User: The target is a putative histone-like DNA-binding protein from Flavobacteriaceae.

Target sequence: MSIHYRVHARPNPQNRTAPAKYYATSVVNGTTDLDALADTISQQCSVTPSDCYAVLIALETNMMQELREGKSVKLGRIGSFRVSVISEGKDTAAAVTPAAMKQRKIIFKPAQAMQQMLQKLSFKKIK

Starting minibinder sequence: SDSDDAFFFLFDALAALLFMKPPRSALEGAEKFLKVASKSENEGIRRHARDLLRKVEERLARS

Structure prediction before any mutation:
């Protein structure tokens, strides 16, 4: 299994006579979804797809509820998720109310196992 | 990657779910998966599966 990439040239914007440099851009090699994951896991673990799907849907739903309550969700070998907020600046502490919340983000921190997987990627050039 | 890795991934998911509010259908699916894993040829998988299975069955008995 490999990450697909294409090669493209970028000319030097400051000097047309300089040789162009060549860069790789990764190309998505398909998409999977929860149904397909449940099928794959069920085959690997010899359990029914419906049982796997029930677990995966419960994880999805419960993750969102825990995040909504301000909790971090840690998934062992994948990583952790948390909600982050950025507020407007206010002149006094008392003026900082929920209405001051401007941006809300999900922050994902990859686990060590996920980072190690990234270090072992292989690549395949495509046309 | 292989079947052993899939078991450990689901163990991590189930361990996380046990700190949450899983619905009964998820606990029932987990129980069936863990019963299969308890028969694995891999001792580490069997042991981990038995530990999680006990917790899942306790949750099912209370709900």
């Amino acid at each position: 299994m490999s990450i697909h990439y294409r090669v493209h040239a970028r000319p030097n914007p400051q000097n047309r006579t300089a040789p162009a440099k060549y860069y790789a851009t990764s190309v998505v090699n398909g998409t999977t979804d929860l149904d397909a994951l449940a099928d794959t896991i069920s085959q690997q673990c010899s359990v029914t797809p419906s049982d796997c799907y029930a677990v995966l849907i419960a994880l999805e739903t419960n993750m969102m509820q825990e995040l909504r309550e301000g909790k971090s969700v840690k998934l062992g070998r994948i990583g952790s998720f948390r909600v982050s907020v950025i507020s407007e600046g206010k002149d006094t502490a008392a003026a900082v109310t929920p209405a001051a919340m401007k941006q809300r983000k999900i922050i994902f921190k990859p686990a060590q196992a996920m980072q190690q997987m990234l270090q072992k990627l292989s690549f395949k050039k495509i046309k | 990657s292989d079947s052993d890795d899939a078991f450990f991934f689901l163990f991590d998911a189930l361990a996380a779910l046990l700190f949450m509010k899983p619905p009964r259908s998820a606990l029932e699916g987990a129980e069936k998966f863990l019963k299969v894993a308890s028969k694995s040829e891999n001792e580490g998988i069997r042991r981990h599966a038995r530990d999680l299975l006990r917790k899942v069955e306790e949750r099912l008995a209370r709900s």

Advisor: Every structure and binding outcome discussed here is computed, not measured.

User: Binder A26, in helix 2, only grazes target A54, V55 and A58. Would A26L tighten or loosen the predicted grip on the target?

Advisor: Loosen it, according to the prediction. The variant has no reliable bound pose, so its contacts are unknown. Leucine may need more room than this spot offers.

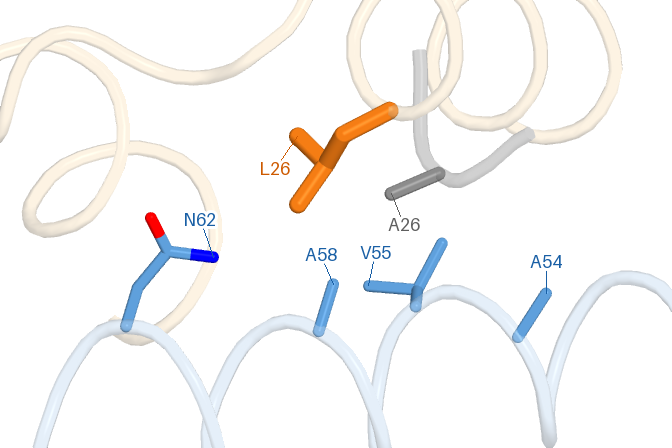
A26L near target A54, V55 and A58, with the old side chain gray, the new one orange and target residues blue. These views use one predicted model apiece and draw its polar contacts as dashes; the discussion ignores those that don't recur across predictions.

User: Binder A6, in helix 1, rests against target Q44. Is the A6F variant expected to hold on as well as the starting design?

Advisor: No, it is expected to hold on less well. It cannot be placed on the target with confidence, perhaps because the ring crowds a close approach between helices.

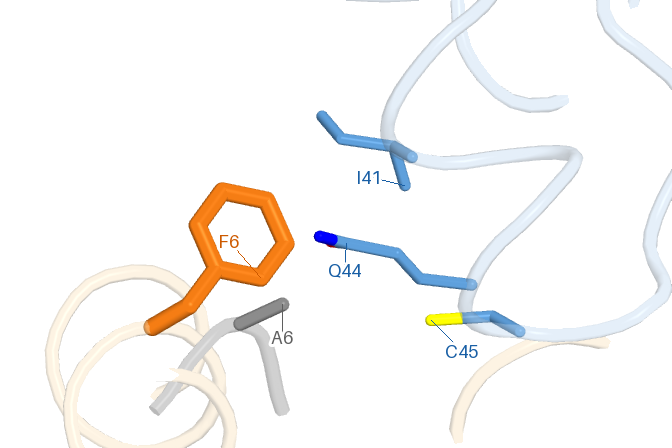
A6F beside target I41, Q44 and C45.

User: Binder P22, in the loop after helix 1, brushes target N62. Does P22Y lose or gain predicted affinity?

Advisor: It loses predicted affinity, and no dependable pose emerges. Proline makes so little contact that its value may lie in shaping the loop.

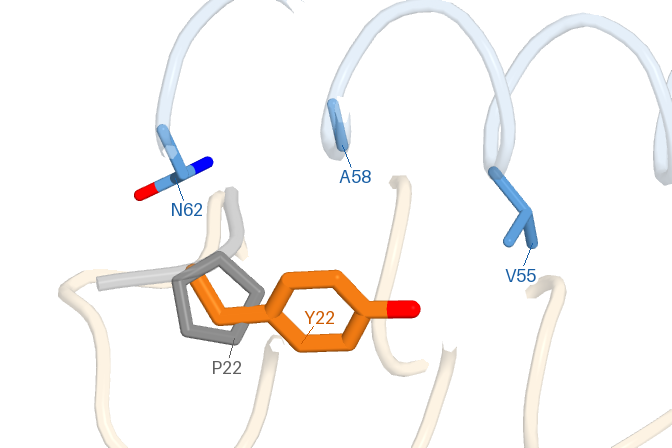
P22Y with target V55, A58 and N62.

User: Binder A30, in helix 2, just reaches target V55. Is A30L harmful or helpful to the modelled complex?

Advisor: Harmful, so the starting design stays. The binder's placement becomes uncertain. As at binder position 26, a larger side chain probably struggles to fit.

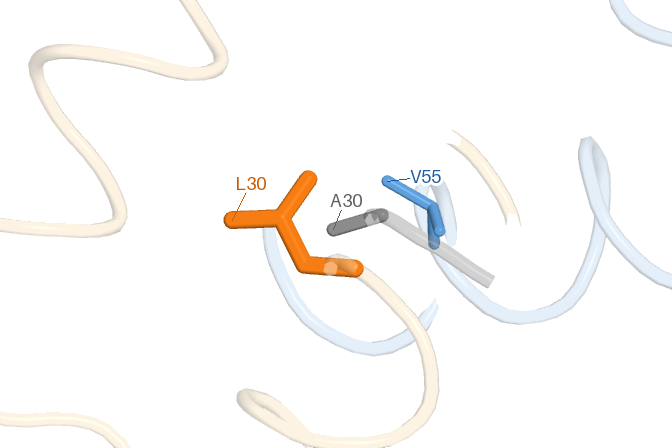
A30L next to target V55.

User: Binder H48, in helix 3, has no consistent contact with the target. Would H48E bind any differently in the predictions?

Advisor: Yes, it is predicted to bind more strongly and becomes the best design so far. E48 forms a salt bridge with target R77, and binder D12 gains packing against the same arginine. A second negative charge plausibly helps secure that positive side chain.

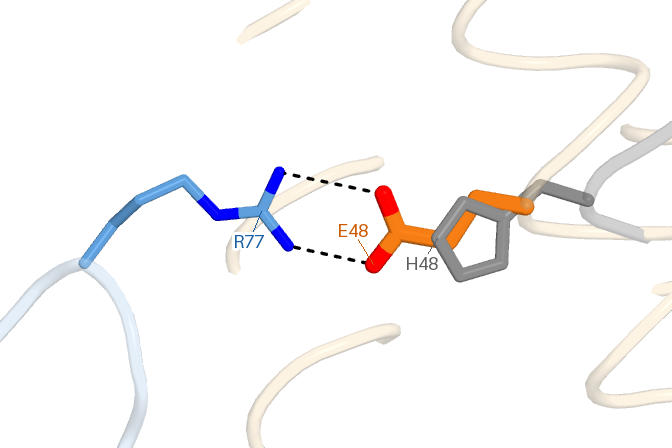
H48E with target R77.

User: With H48E in place, binder F8 in helix 1 lies against target R77 and makes a backbone hydrogen bond to it. Would F8W tighten or loosen the modelled grip?

Advisor: Neither, likely, so F8 stays. Tryptophan still lies against R77, but the hydrogen bond goes, as do binder E48's salt bridge and binder D12's packing with target L75 and R77. The contacts do not explain why these losses are tolerated.

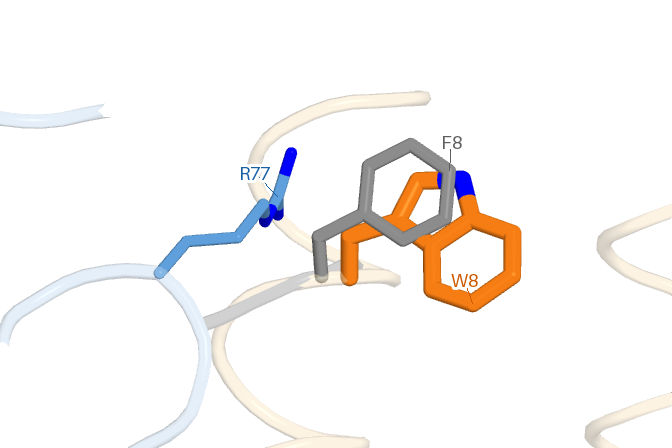
F8W alongside target R77.

User: Binder M20, in the loop, nestles among target N62, E66 and V73. Is M20Y predicted to hold on as well as the best design so far?

Advisor: No, its predicted hold is far weaker, with no trustworthy pose. A rigid aromatic ring may not fit where flexible methionine does.

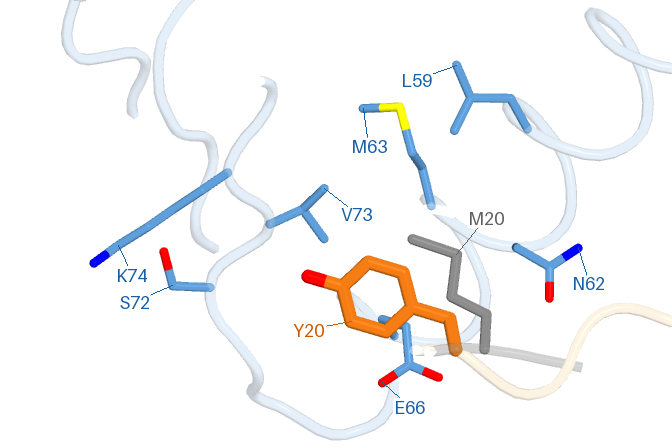
M20Y among target L59, N62, E66 and V73.

User: Does M20I, replacing that same methionine against target N62, E66 and V73, lose or gain computed affinity?

Advisor: It loses a great deal of computed affinity and also lacks a reliable pose. Isoleucine is hydrophobic too, so both mutations suggest that methionine's slender, unbranched shape is what matters.

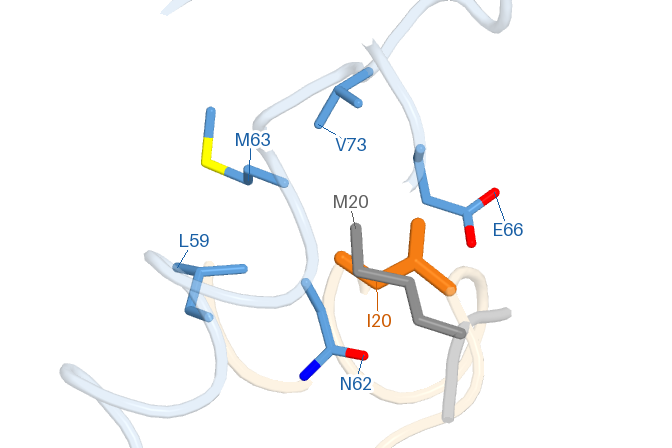
M20I among target L59, N62, E66 and V73.

User: Binder D12, in helix 1, touches target L75, G76 and R77, forming a salt bridge with R77 and a hydrogen bond to its backbone. Is D12S harmful or helpful to the predicted complex?

Advisor: Harmful. Serine keeps the hydrogen bond but gives up the packing and salt bridge. Binder E48 loses its bridge too, although binder F9 gains contact with R77. The hydrogen bond alone seems insufficient.

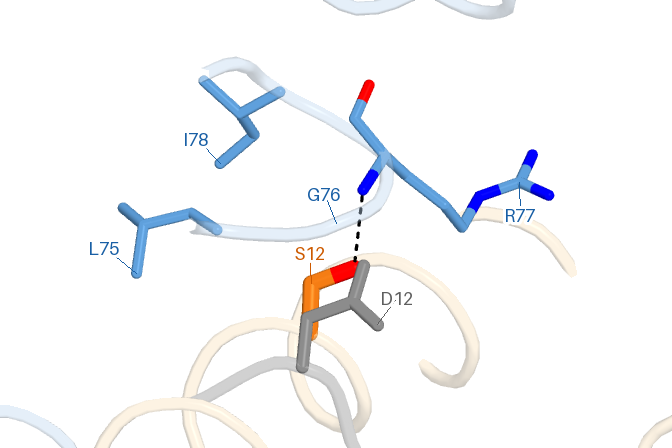
D12S beside target L75, G76 and R77.

User: Would D12E, which lengthens that acidic side chain beside target R77, change predicted binding?

Advisor: Yes, it is predicted to bind more weakly. Glutamate touches target G76 and R77, but its hydrogen bond moves to the G76 backbone. R77 loses both salt bridges and its packing with binder F8. The charge apparently needs aspartate's shorter reach.

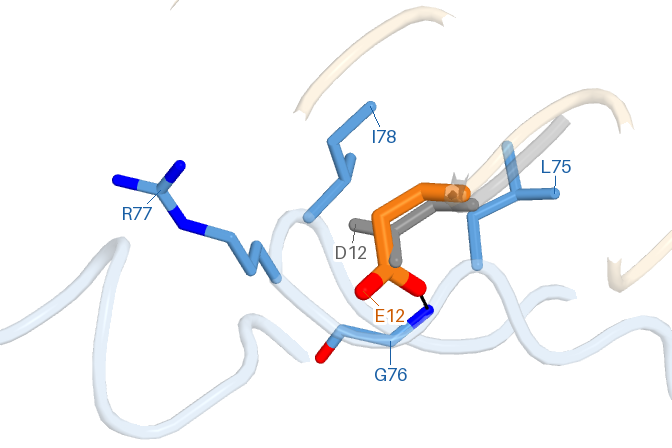
D12E beside target L75, G76 and R77.

User: Binder F9, in helix 1, presses against target L56 and I78. Would F9N tighten or loosen the expected grip?

Advisor: Loosen it greatly, by prediction, leaving no well-defined pose. Small, polar asparagine probably cannot cover the hydrophobic patch that phenylalanine buries.

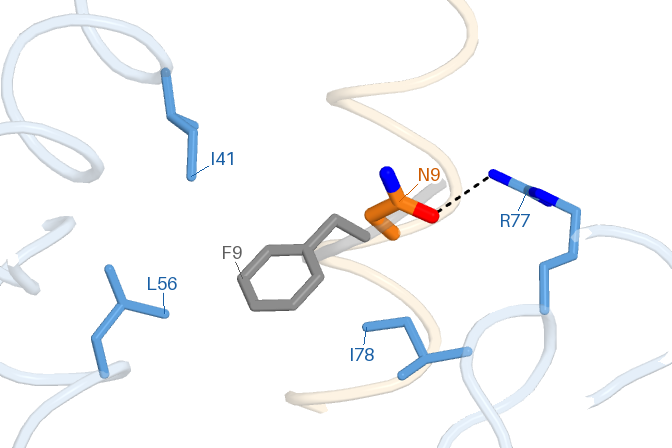
F9N with target I41, L56 and I78.

User: Back at binder D12, which meets target L75, G76 and R77, is D12I expected to hold on as well as the best design so far?

Advisor: No, its expected hold is weaker. Isoleucine touches only L75, and both salt bridges to R77 disappear, though binder L17 gains contact with target V55. Serine, glutamate and isoleucine together suggest that this position needs both aspartate's charge and its length.

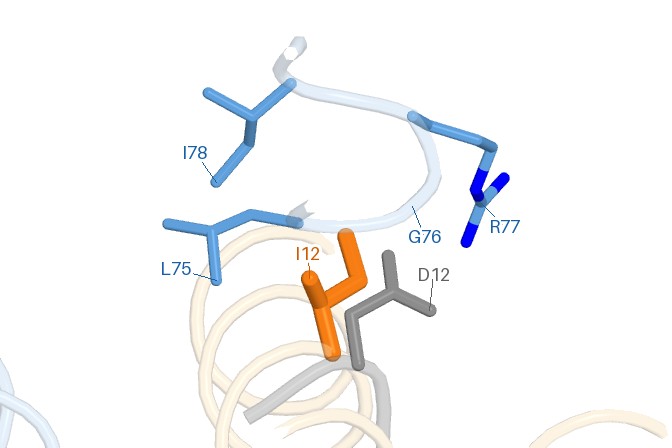
D12I beside target L75, G76 and R77.

User: Binder F33, in helix 2, leans on target C45. Does F33I lose or gain predicted affinity?

Advisor: It gains a great deal of predicted affinity, making F33I/H48E the best design so far. Isoleucine trades C45 for target V47, D51 and C52. Elsewhere, binder D2 replaces binder S3 against target Q44, and binder D12 loses packing with target L75 and R77. The smaller, branched side chain likely settles into a surface that the ring fits poorly.

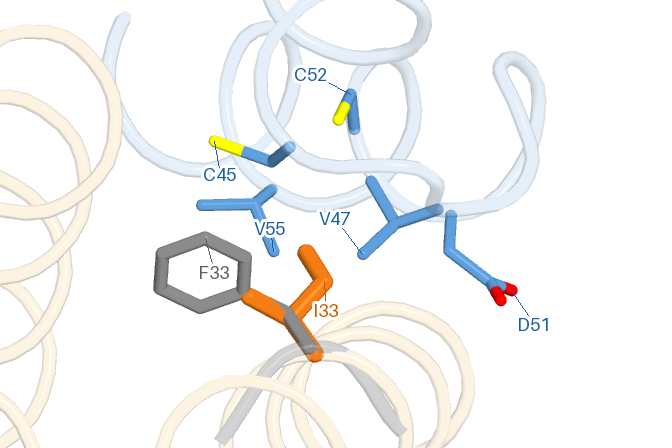
F33I with target C45, V47, D51 and C52.

User: Binder V36, a turn further along helix 2, contacts target V47. Is V36W harmful or helpful to the modelled complex?

Advisor: Harmful, so V36 stays. Tryptophan leaves V47 for target Q44 and C45. Helix 1 contacts also rearrange around target I41 and Q44, with binder S3 and F7 gaining contacts while binder D2, A6 and F9 lose some. The bulky ring may nudge that helix out of position.

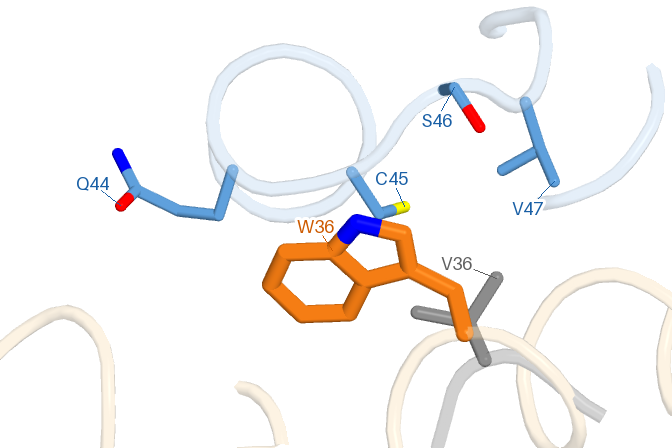
V36W near target Q44, C45 and V47.

User: Binder L14, in helix 1, sits against target V55. Would L14I bind any differently in the predictions?

Advisor: Yes, it is predicted to bind more strongly, and L14I/F33I/H48E becomes the best design so far. Isoleucine keeps the V55 contact, while binder L10 gains target C52 and binder D12 regains packing with target L75 and R77. Branching closer to the backbone may seat the helix better, though that is an inference from changes at its neighbours.

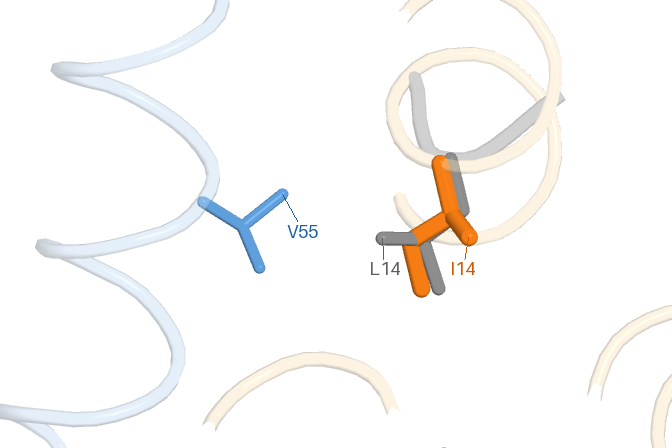
L14I next to target V55.

User: Binder P23, in the loop, touches target A58. Would P23V tighten or loosen the computed grip?

Advisor: Neither, likely, and P23 is retained. Valine makes no lasting contact with the target, which suggests that touching A58 from here contributes little.

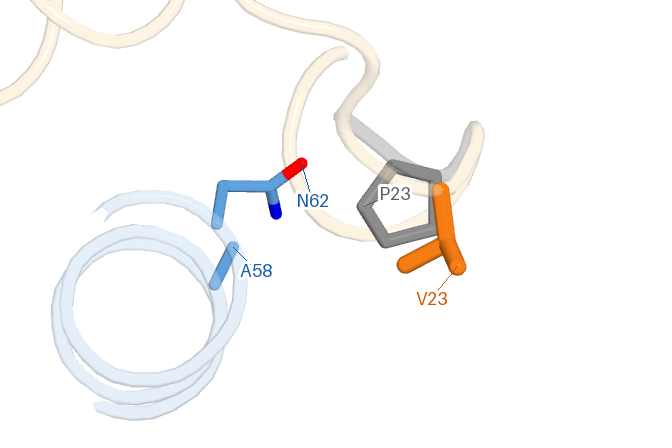
P23V near target A58 and N62.

User: Binder K21, also in the loop, hydrogen-bonds through its backbone to target N62. Is K21R predicted to hold on as well as before?

Advisor: Yes, about as well in the prediction, so K21 stays. Arginine makes the same bond, and since that comes from the backbone, exchanging one long, positive side chain for another probably matters little.

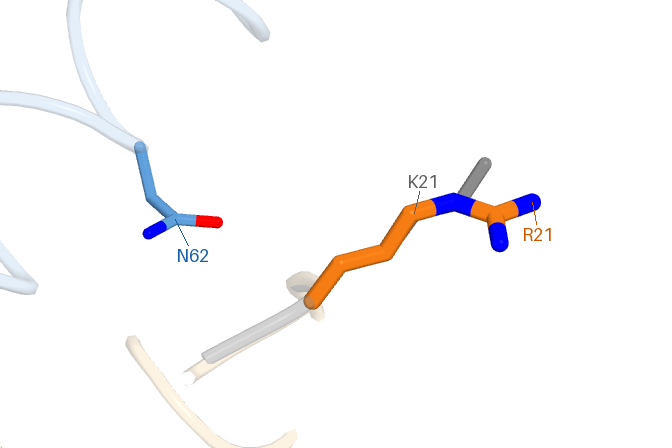
K21R with target N62.

User: Binder L10, in helix 1, is tucked against target I41 and C52. Does L10R lose or gain modelled affinity?

Advisor: Modelled affinity falls sharply, and no convincing pose remains. Arginine would likely bury a charge in a largely nonpolar part of the interface.

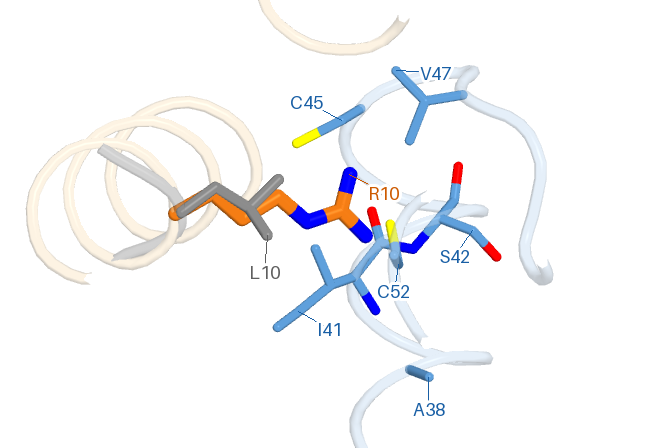
L10R, laid onto the earlier design's pose, with target I41, C45, V47 and C52.

User: Is L10I, replacing that same leucine against target I41 and C52, harmful or helpful to the predicted complex?

Advisor: Neither; it is roughly neutral, and L10 stays. Isoleucine meets target V55 and L56 instead. Set beside L10R, this suggests that hydrophobic character matters more here than the exact contact partners.

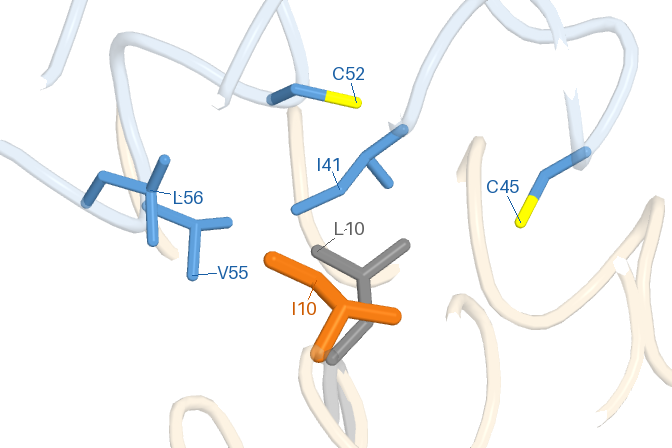
L10I among target I41, C52, V55 and L56.

User: Which design ranks best overall?

Advisor: L14I/F33I/H48E, which is predicted to bind far better than the starting design and has a confidently modelled interface.

Its sequence: SDSDDAFFFLFDAIAALLFMKPPRSALEGAEKILKVASKSENEGIRREARDLLRKVEERLARS

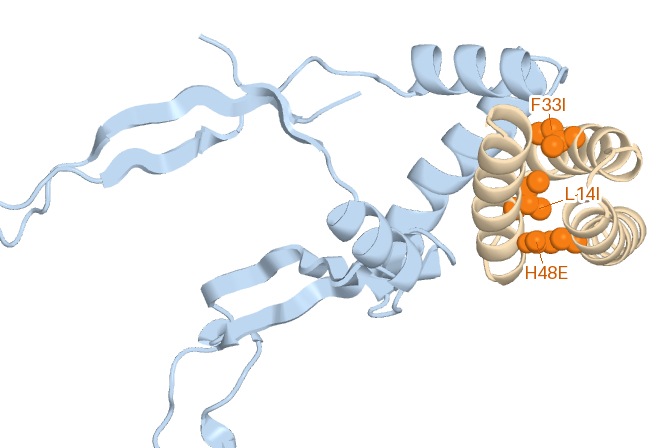
The whole final complex, with the target pale blue, the binder pale orange and the side chains of L14I/F33I/H48E as orange spheres.

User: What does this target want from a binder?

Advisor: The predictions favor a closely fitted hydrophobic face with acidic residues at one edge. On binder helix 1, F9 covers target I41, L56 and I78, while aliphatic L10, I14 and L17 together cover target I41, C52, V55, A58 and L59. Isoleucine is preferred to leucine at binder position 14, and either serves at position 10. On helix 2, compact, branched I33 and V36 suit the surface around target V47. In the binder loop, flexible M20 fits among target L59, N62, E66 and V73, while positions 21 and 23 tolerate the mutations tried.

Target R77 is the polar anchor. The predictions favor aspartate at binder position 12, engaging both the arginine's backbone and its charge, supported by glutamate at position 48 and an aromatic ring at position 8.

On the binder, they disfavor polar or charged replacements for F9 and L10, bulky replacements for A6, A26 and A30, and large rings at positions 33 and 36. They also argue against tyrosine at position 22, tyrosine or isoleucine at position 20, and lengthening or neutralizing D12.